# Fitting a two-helix minibinder to a DUF5680 protein

A surface that mixes charged side chains with exposed nonpolar ones poses a chemical problem: a binder has to cover the greasy patches without stripping water from charges it cannot pair. The site studied here, on a DUF5680 domain-containing protein from Bacillota, was such a surface, and a 68-residue minibinder lay across it as two helices. All structures and outcomes described here came from computation, and none was measured in an experiment.

Target sequence: MITQDRLMQILIKGRYECYARKSTDYNPYVKSDLYDWKFTLPIDNYSFTDAYQGFNPYSGVEYIYVDQIKLPIWSCDYIGYVNLDSIMSAEAIYAFLKEARGIHLMNCQGNLFSDYEYENEFLRYKTYFQGNLAGLLQKEEFFYKNKLVAQQLSAGRLNEQLLRNPSR

Starting binder: MSEEEIKEFLETLERIIKRFIRRLKQLFKKFLRDLKEDSPKEALETFIGEVGDAIDSFLASLEMMANQ

Predicted structure:
């Protein structure tokens, strides 16, 4: 049976390696049947996956699987976009997204679902959470000179019923 | 470039460099923690990748500064 602390560790590790690190041959996204790209990271008897399509706008889903259970015990769907004018490229905004998310995940000390802010010399990142593991909402906002330049909305949940009846 | 513009440029550059150094220190502390849980090879591979990410972020900050 998974504890909340263990679930947070897996989620933090998975998101860090997936969203905050540069994709490489060591940890690549590969093509997917249902989405453009899929990332898979085994963590002990769990696996964290992310599958997404599009560049801007984009959408995708992260899952956590345990042992041989076919259905995910955790899922989080997301949609996002970068709203740029001639000031910045989407690539530059996504680089800052990786920085901000990486620092949050590295420093949250297991308290992933708490509101957080980060800024560098040019950009500011804000994230807000509502709900709990049964139904979690997250909003991410990105600002350049106080103008909203990117946003992501996410909705996730833990399927506790699969943890009690894994054979199904 | 005006003298005031040069001063602002250098101050921004200084802040970018200081932030990069702080990230490297943070990553090294994480590396030491990783050595307690992972093999030395795994910990080192992770650290090298994380330093690479920090360098990319630093270069992106320099590009943003140049495009102001």

Each design was made from, and compared with, the best one so far, called the incumbent. Edits always refer to the binder.

## The F122 patch and the surface around E99

The first design carried M65L, at a helix 2 methionine that rested on the target's F122. The edit was predicted to be neutral. Leucine touched the same ring, suggesting that either nonpolar side chain could serve.

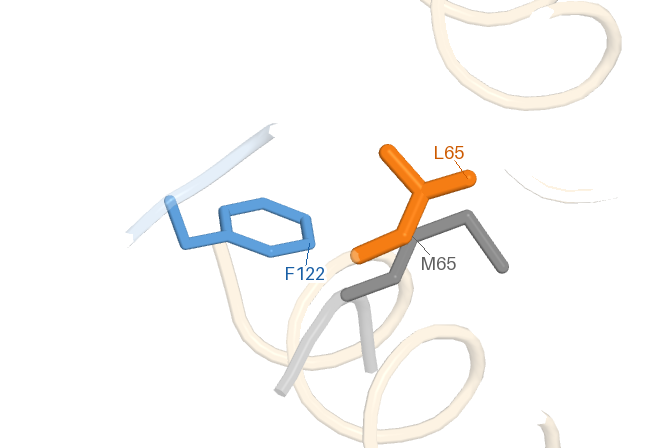
M65L beside target F122, with the old side chain gray, the new one orange and the target residue blue. The close-ups each come from a single predicted structure, whose polar contacts are dashed; the text counts only contacts that most of the models share.

T12I and R23G changed helix 1, where T12 lay against target E121 and F122 and R23 formed a salt bridge with target E99. The modelled interaction stayed about the same. I12 only grazed its neighbors and G23 held no lasting contact, so the salt bridge appeared dispensable.

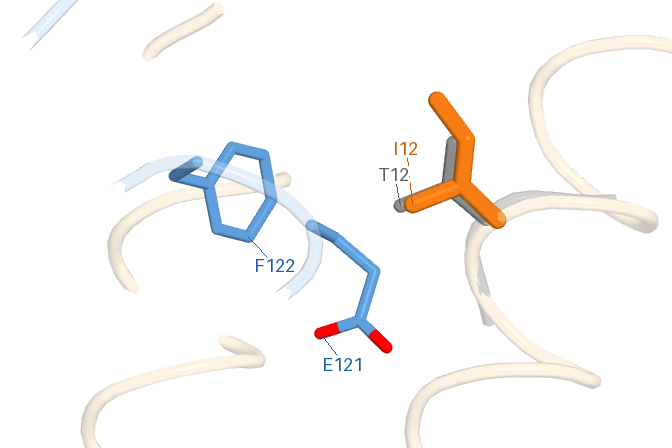
T12I with target E121 and F122.

Q26N was combined with M65L. Q26 had touched target M106 and hydrogen-bonded to N107, while M65 had met F122. The pair came out level in the prediction. L65 kept its contact, but the shorter N26 lost both partners, which apparently contributed little.

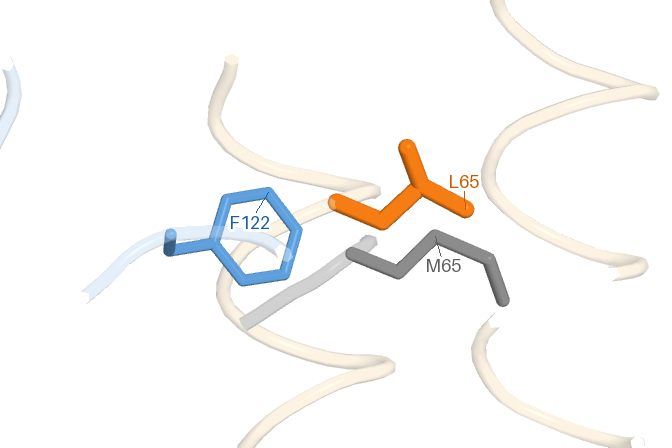
M65L next to target F122.

M64Y and M65R replaced two methionines that shared target F122, with M64 also reaching M88 and L123. This design was a poorer predicted binder. It could not be placed reliably on the target; a hydroxyl or a charge may have suited this nonpolar patch badly, but the edits were not separated.

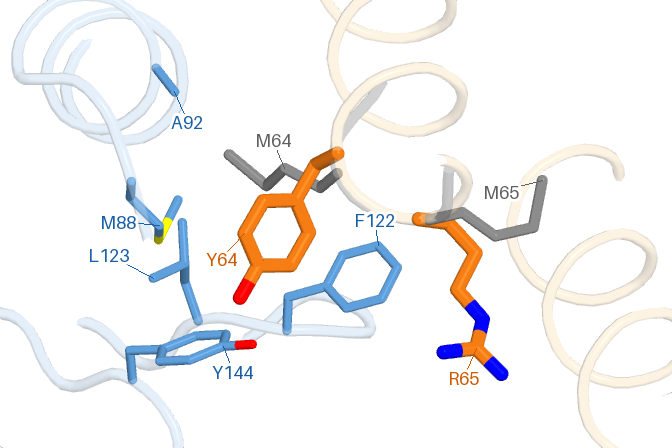
M64Y and M65R laid onto the incumbent's pose, with target M88, F122, L123 and Y144.

I16N and S57H altered an isoleucine lying on target E121 and F122 and a serine hydrogen-bonded to target E99. The modelled interaction got weaker, and no dependable binding geometry emerged. Lost nonpolar contact at position 16 and crowding at 57 were both plausible causes.

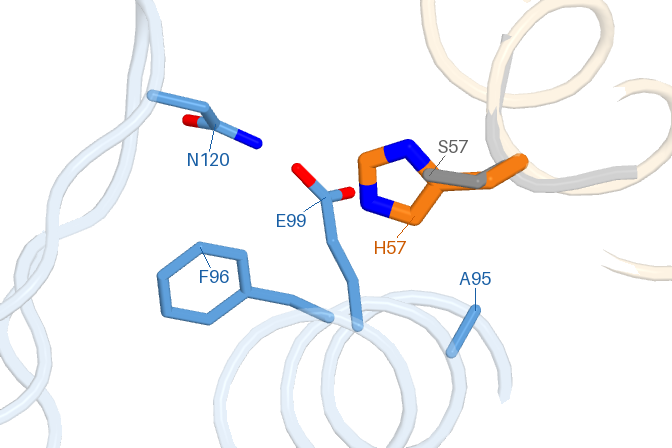
S57H laid onto the incumbent's pose, among target A95, F96, E99 and N120.

R23L, made alone, replaced the arginine paired with target E99. The prediction was essentially unchanged. Leucine settled against target E99 and I103, perhaps trading an exposed salt bridge for packing of similar worth.

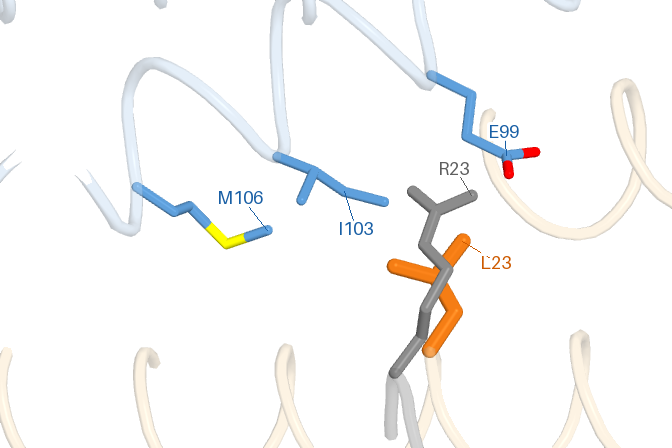
R23L with target E99, I103 and M106.

## Around Y16, Y26 and the middle of the site

E45F changed a helix 2 glutamate that had no persistent partner on the target. It was predicted to be neutral, so the starting design remained the incumbent. The new ring reached target Y26, but that contact brought no evident benefit.

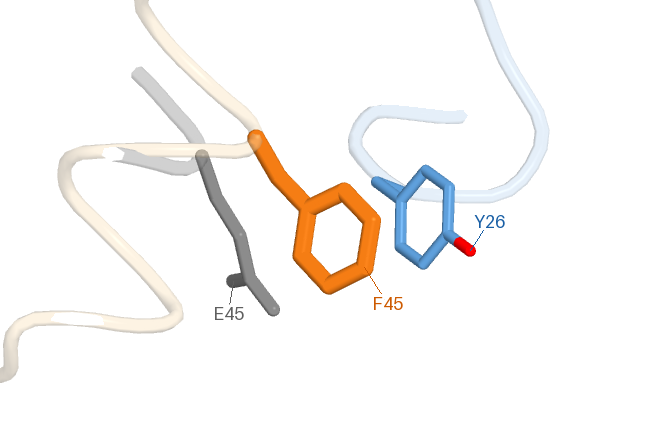
E45F beside target Y26.

The next design joined R23L to E50S. R23 had paired with target E99, and E50 had both leaned on and hydrogen-bonded to target Y16. This was a far better predicted binder and became the incumbent. L23 again met E99 and I103, and S50 kept the hydrogen bond. Binder D38 gained a salt bridge to target K13, and binder T46 gained contact with Y16 and a hydrogen bond to E17, although T12 left F122. Since R23L alone had been neutral, E50S made the difference, at least alongside L23. The smaller serine probably let helix 2 sit closer to the target.

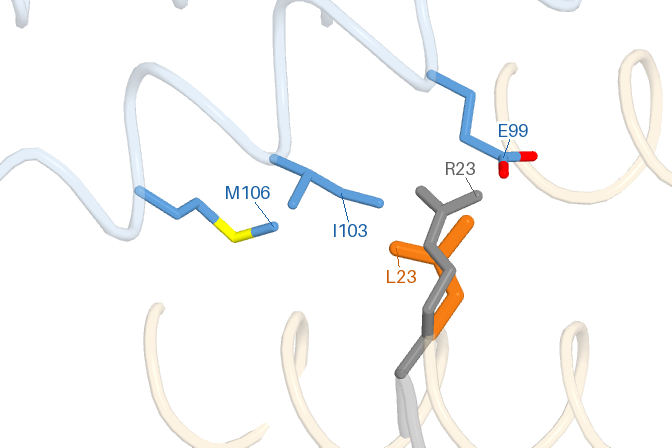
R23L among target E99, I103 and M106.

T46G removed the side chain that now touched target Y16 and hydrogen-bonded to E17. The design came out behind in the prediction. Glycine merely brushed target R21, so the lost contacts were the likely cost, possibly compounded by glycine's tendency to loosen helices.

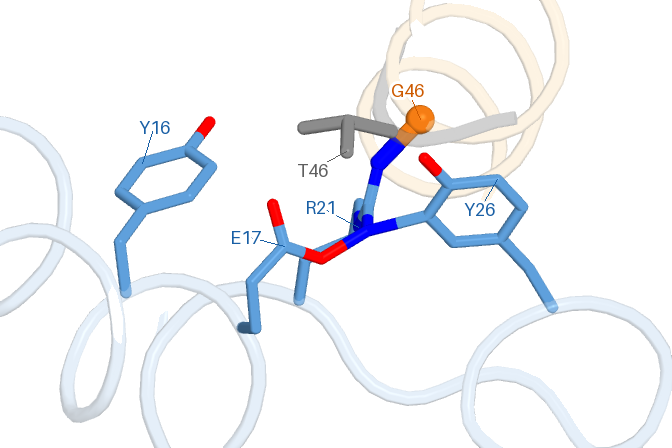
T46G with target Y16, E17, R21 and Y26.

S57Y and E63Y replaced the serine bonded to target E99 and a glutamate that only skimmed target S89 and A92. The modelled interaction got much weaker, leaving the binder's placement uncertain. Both designs with a ring at position 57 had now fallen behind, consistent with limited room there, though each carried a second edit.

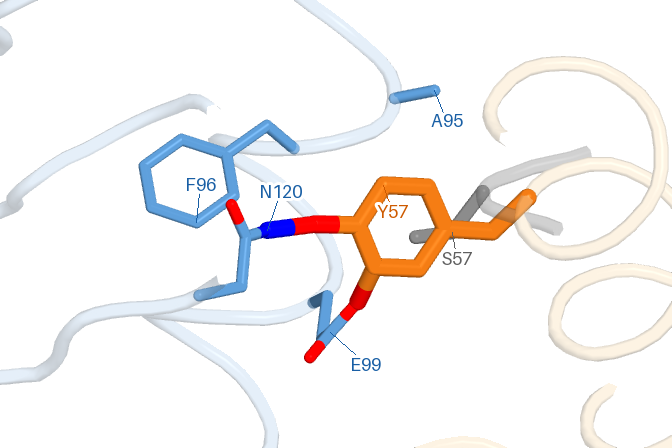
S57Y with target A95, F96, E99 and N120.

S50L exchanged the serine hydrogen-bonded to target Y16 for leucine. The edit was predicted to be strongly deleterious, and no trustworthy complex was obtained. Glutamate and serine could both bond to the tyrosine, whereas leucine could not, and its bulk presumably also obstructed a close approach.

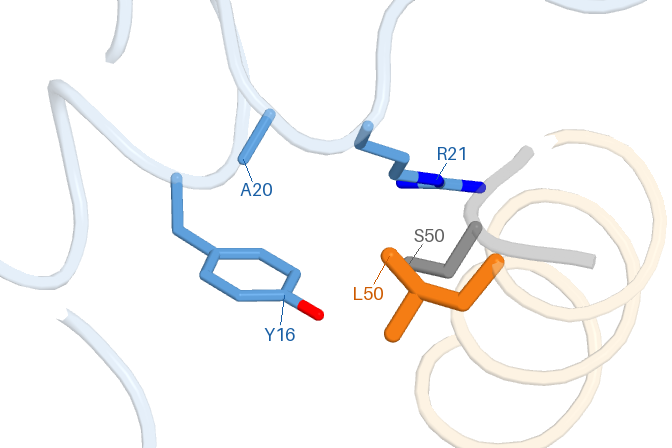
S50L beside target Y16, A20 and R21.

R15T and T46M changed an arginine resting on target E121 and the threonine engaging target Y16 and E17. The result was a poorer predicted binder. T15 still touched E121, while M46 touched E17 but lost the hydrogen bond and Y16. New contacts from binder E42 to Y26, and from E45 to T24 and Y26, did not compensate. The losses at 46 echoed T46G, although R15T may have contributed.

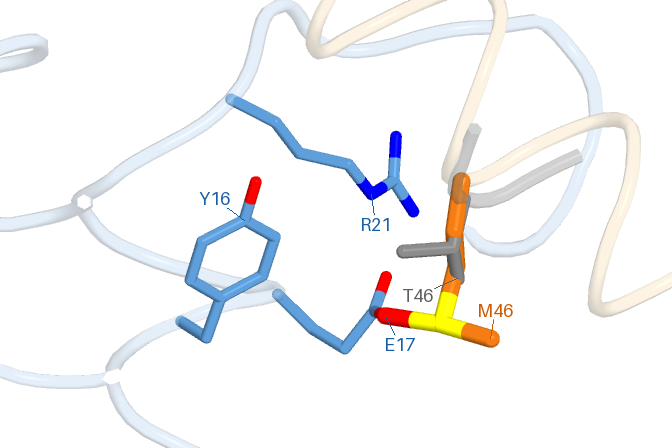
T46M with target Y16, E17 and R21.

K30G came with T46S. K30 had stretched across target Y16 and M106, and T46 had contacted Y16 and E17. The design fell far behind in the prediction, with no reliable arrangement to inspect. Trimming two side chains around Y16 may have removed too much packing, or glycine may have destabilized helix 1.

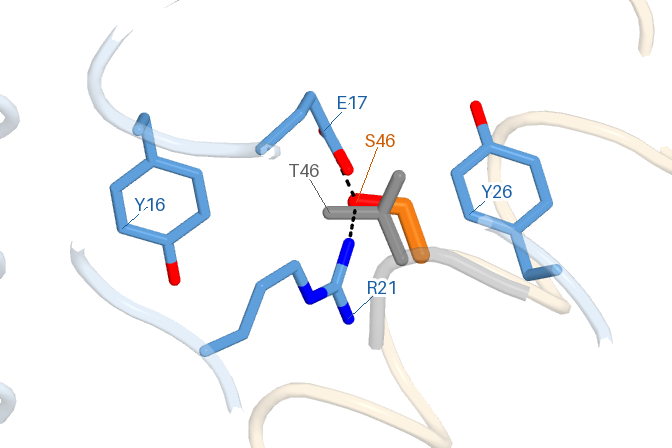
T46S among target Y16, E17, R21 and Y26.

## The charged contacts and the K22 loop

R19Y and D53V replaced two charged residues. R19 had formed salt bridges with target E99 and E121 and touched N120; D53 had paired with target K98, touched A20 and hydrogen-bonded to the R21 backbone. Together the edits were predicted to be highly deleterious. The binder found no convincing position, plausibly because several target charges had lost their partners, but neither edit could be blamed individually.

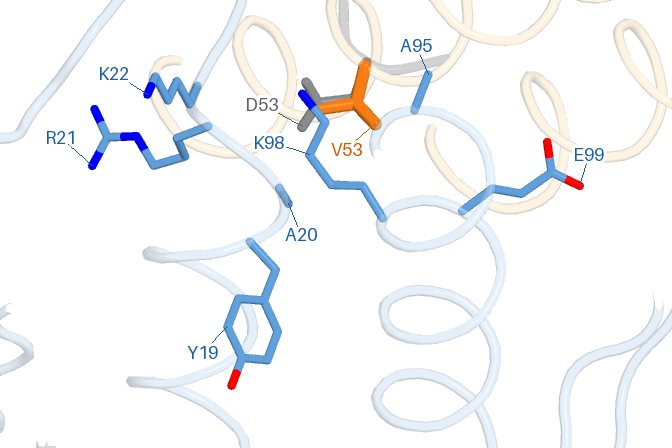
D53V laid onto the incumbent's pose, near target A20, R21, K22 and K98.

E45N altered a glutamate that, in this incumbent, formed a salt bridge with target R21. The modelled interaction got stronger, and the edit was carried forward. N45 lay against target Y26, binder G49 made a backbone-to-backbone hydrogen bond with K22, D56 gained a salt bridge to K22, and T12 touched E121. Phenylalanine had also reached Y26, without benefit in the starting design, so a better fit along the K22 loop seemed a likelier explanation than that contact alone.

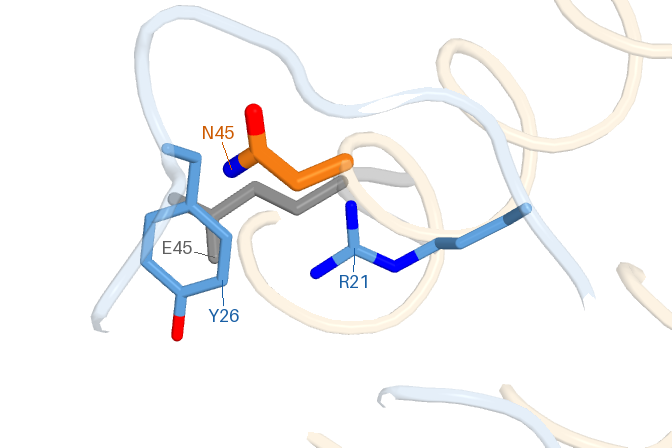
E45N with target R21 and Y26.

## The aromatic residues F122 and Y26

M64F and M65L revisited the end of helix 2, where M64 contacted target M88, F122, L123 and Y144, and M65 contacted F122. The design came out ahead in the prediction and became the incumbent. F64 touched M88 and F122, L65 stayed on F122, and binder T12 regained that ring. With fewer partners at 64, the contacts did not readily explain the gain, though a stiffer, wholly nonpolar pair may have fitted better. M65L had been neutral in the starting design, but M64F was never tried alone.

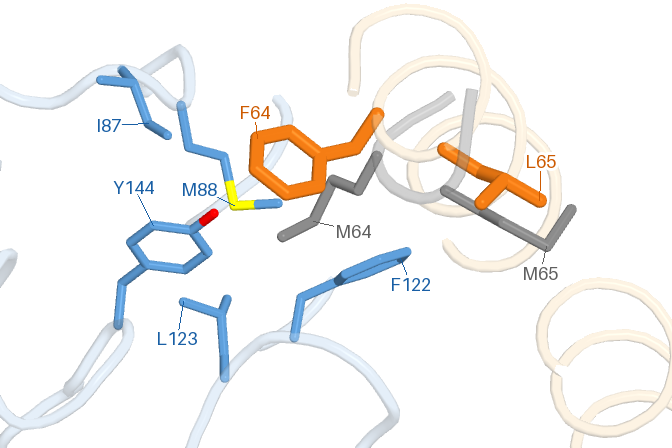
M64F and M65L with target M88, F122, L123 and Y144.

K41R swapped a lysine lying on target Y26 for another positive residue. The prediction hardly moved, and the incumbent stayed. Arginine kept the Y26 contact and binder S57 picked up target A95; either long side chain seemed adequate against the ring.

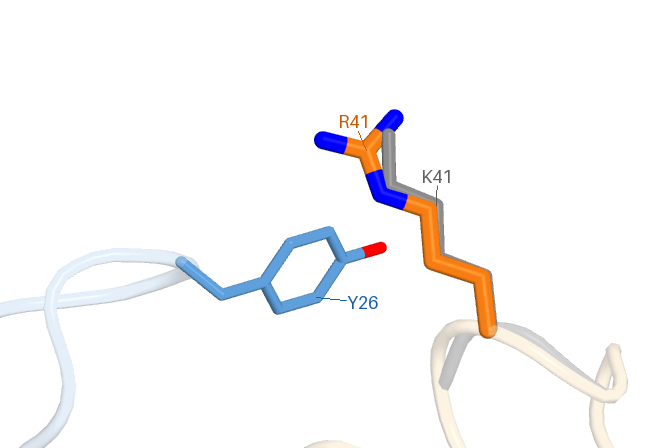
K41R beside target Y26.

## The interface as a whole

The best design carried R23L, E45N, E50S, M64F and M65L. It was a far better predicted binder than the start, and its interface was modelled with confidence.

Final binder: MSEEEIKEFLETLERIIKRFIRLLKQLFKKFLRDLKEDSPKEALNTFIGSVGDAIDSFLASLEFLANQ

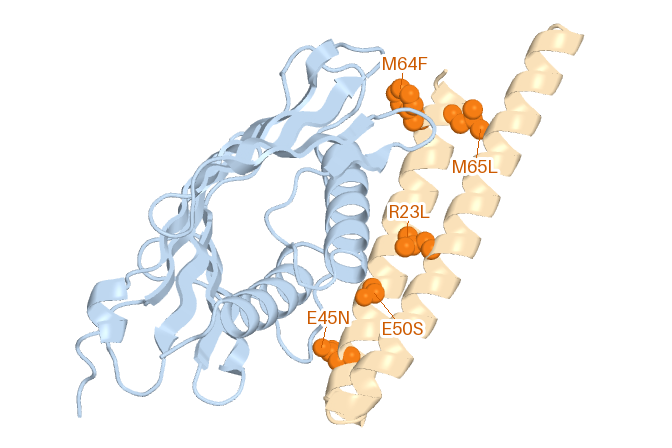
The final complex, with the target pale blue, the binder pale orange and side chains that differ from the start as orange spheres.

Around target Y16 and E17, the predictions favored a small hydrogen-bonding serine at binder position 50 and threonine at 46, accompanied by K30 on Y16 and D38 paired with K13. Along the loop from K22 to Y26, they favored asparagine at 45, which in the final model also hydrogen-bonded to target T24. At F122 they preferred nonpolar side chains, with F64 and L65 joining I16. In between, the favored designs kept R19 against E99 and E121, a small S57 bonded to E99, and D53 and D56 near the target's lysines.

Binder positions 12, 23, 26 and 41 tolerated the substitutions tried. The clearest things to avoid were leucine at 50 and glycine at 46. On the weaker evidence of paired edits, the predictions also disfavored rings at 57, asparagine at 16, glycine at 30, tyrosine with arginine at 64 and 65, and removing the charges at 19 and 53.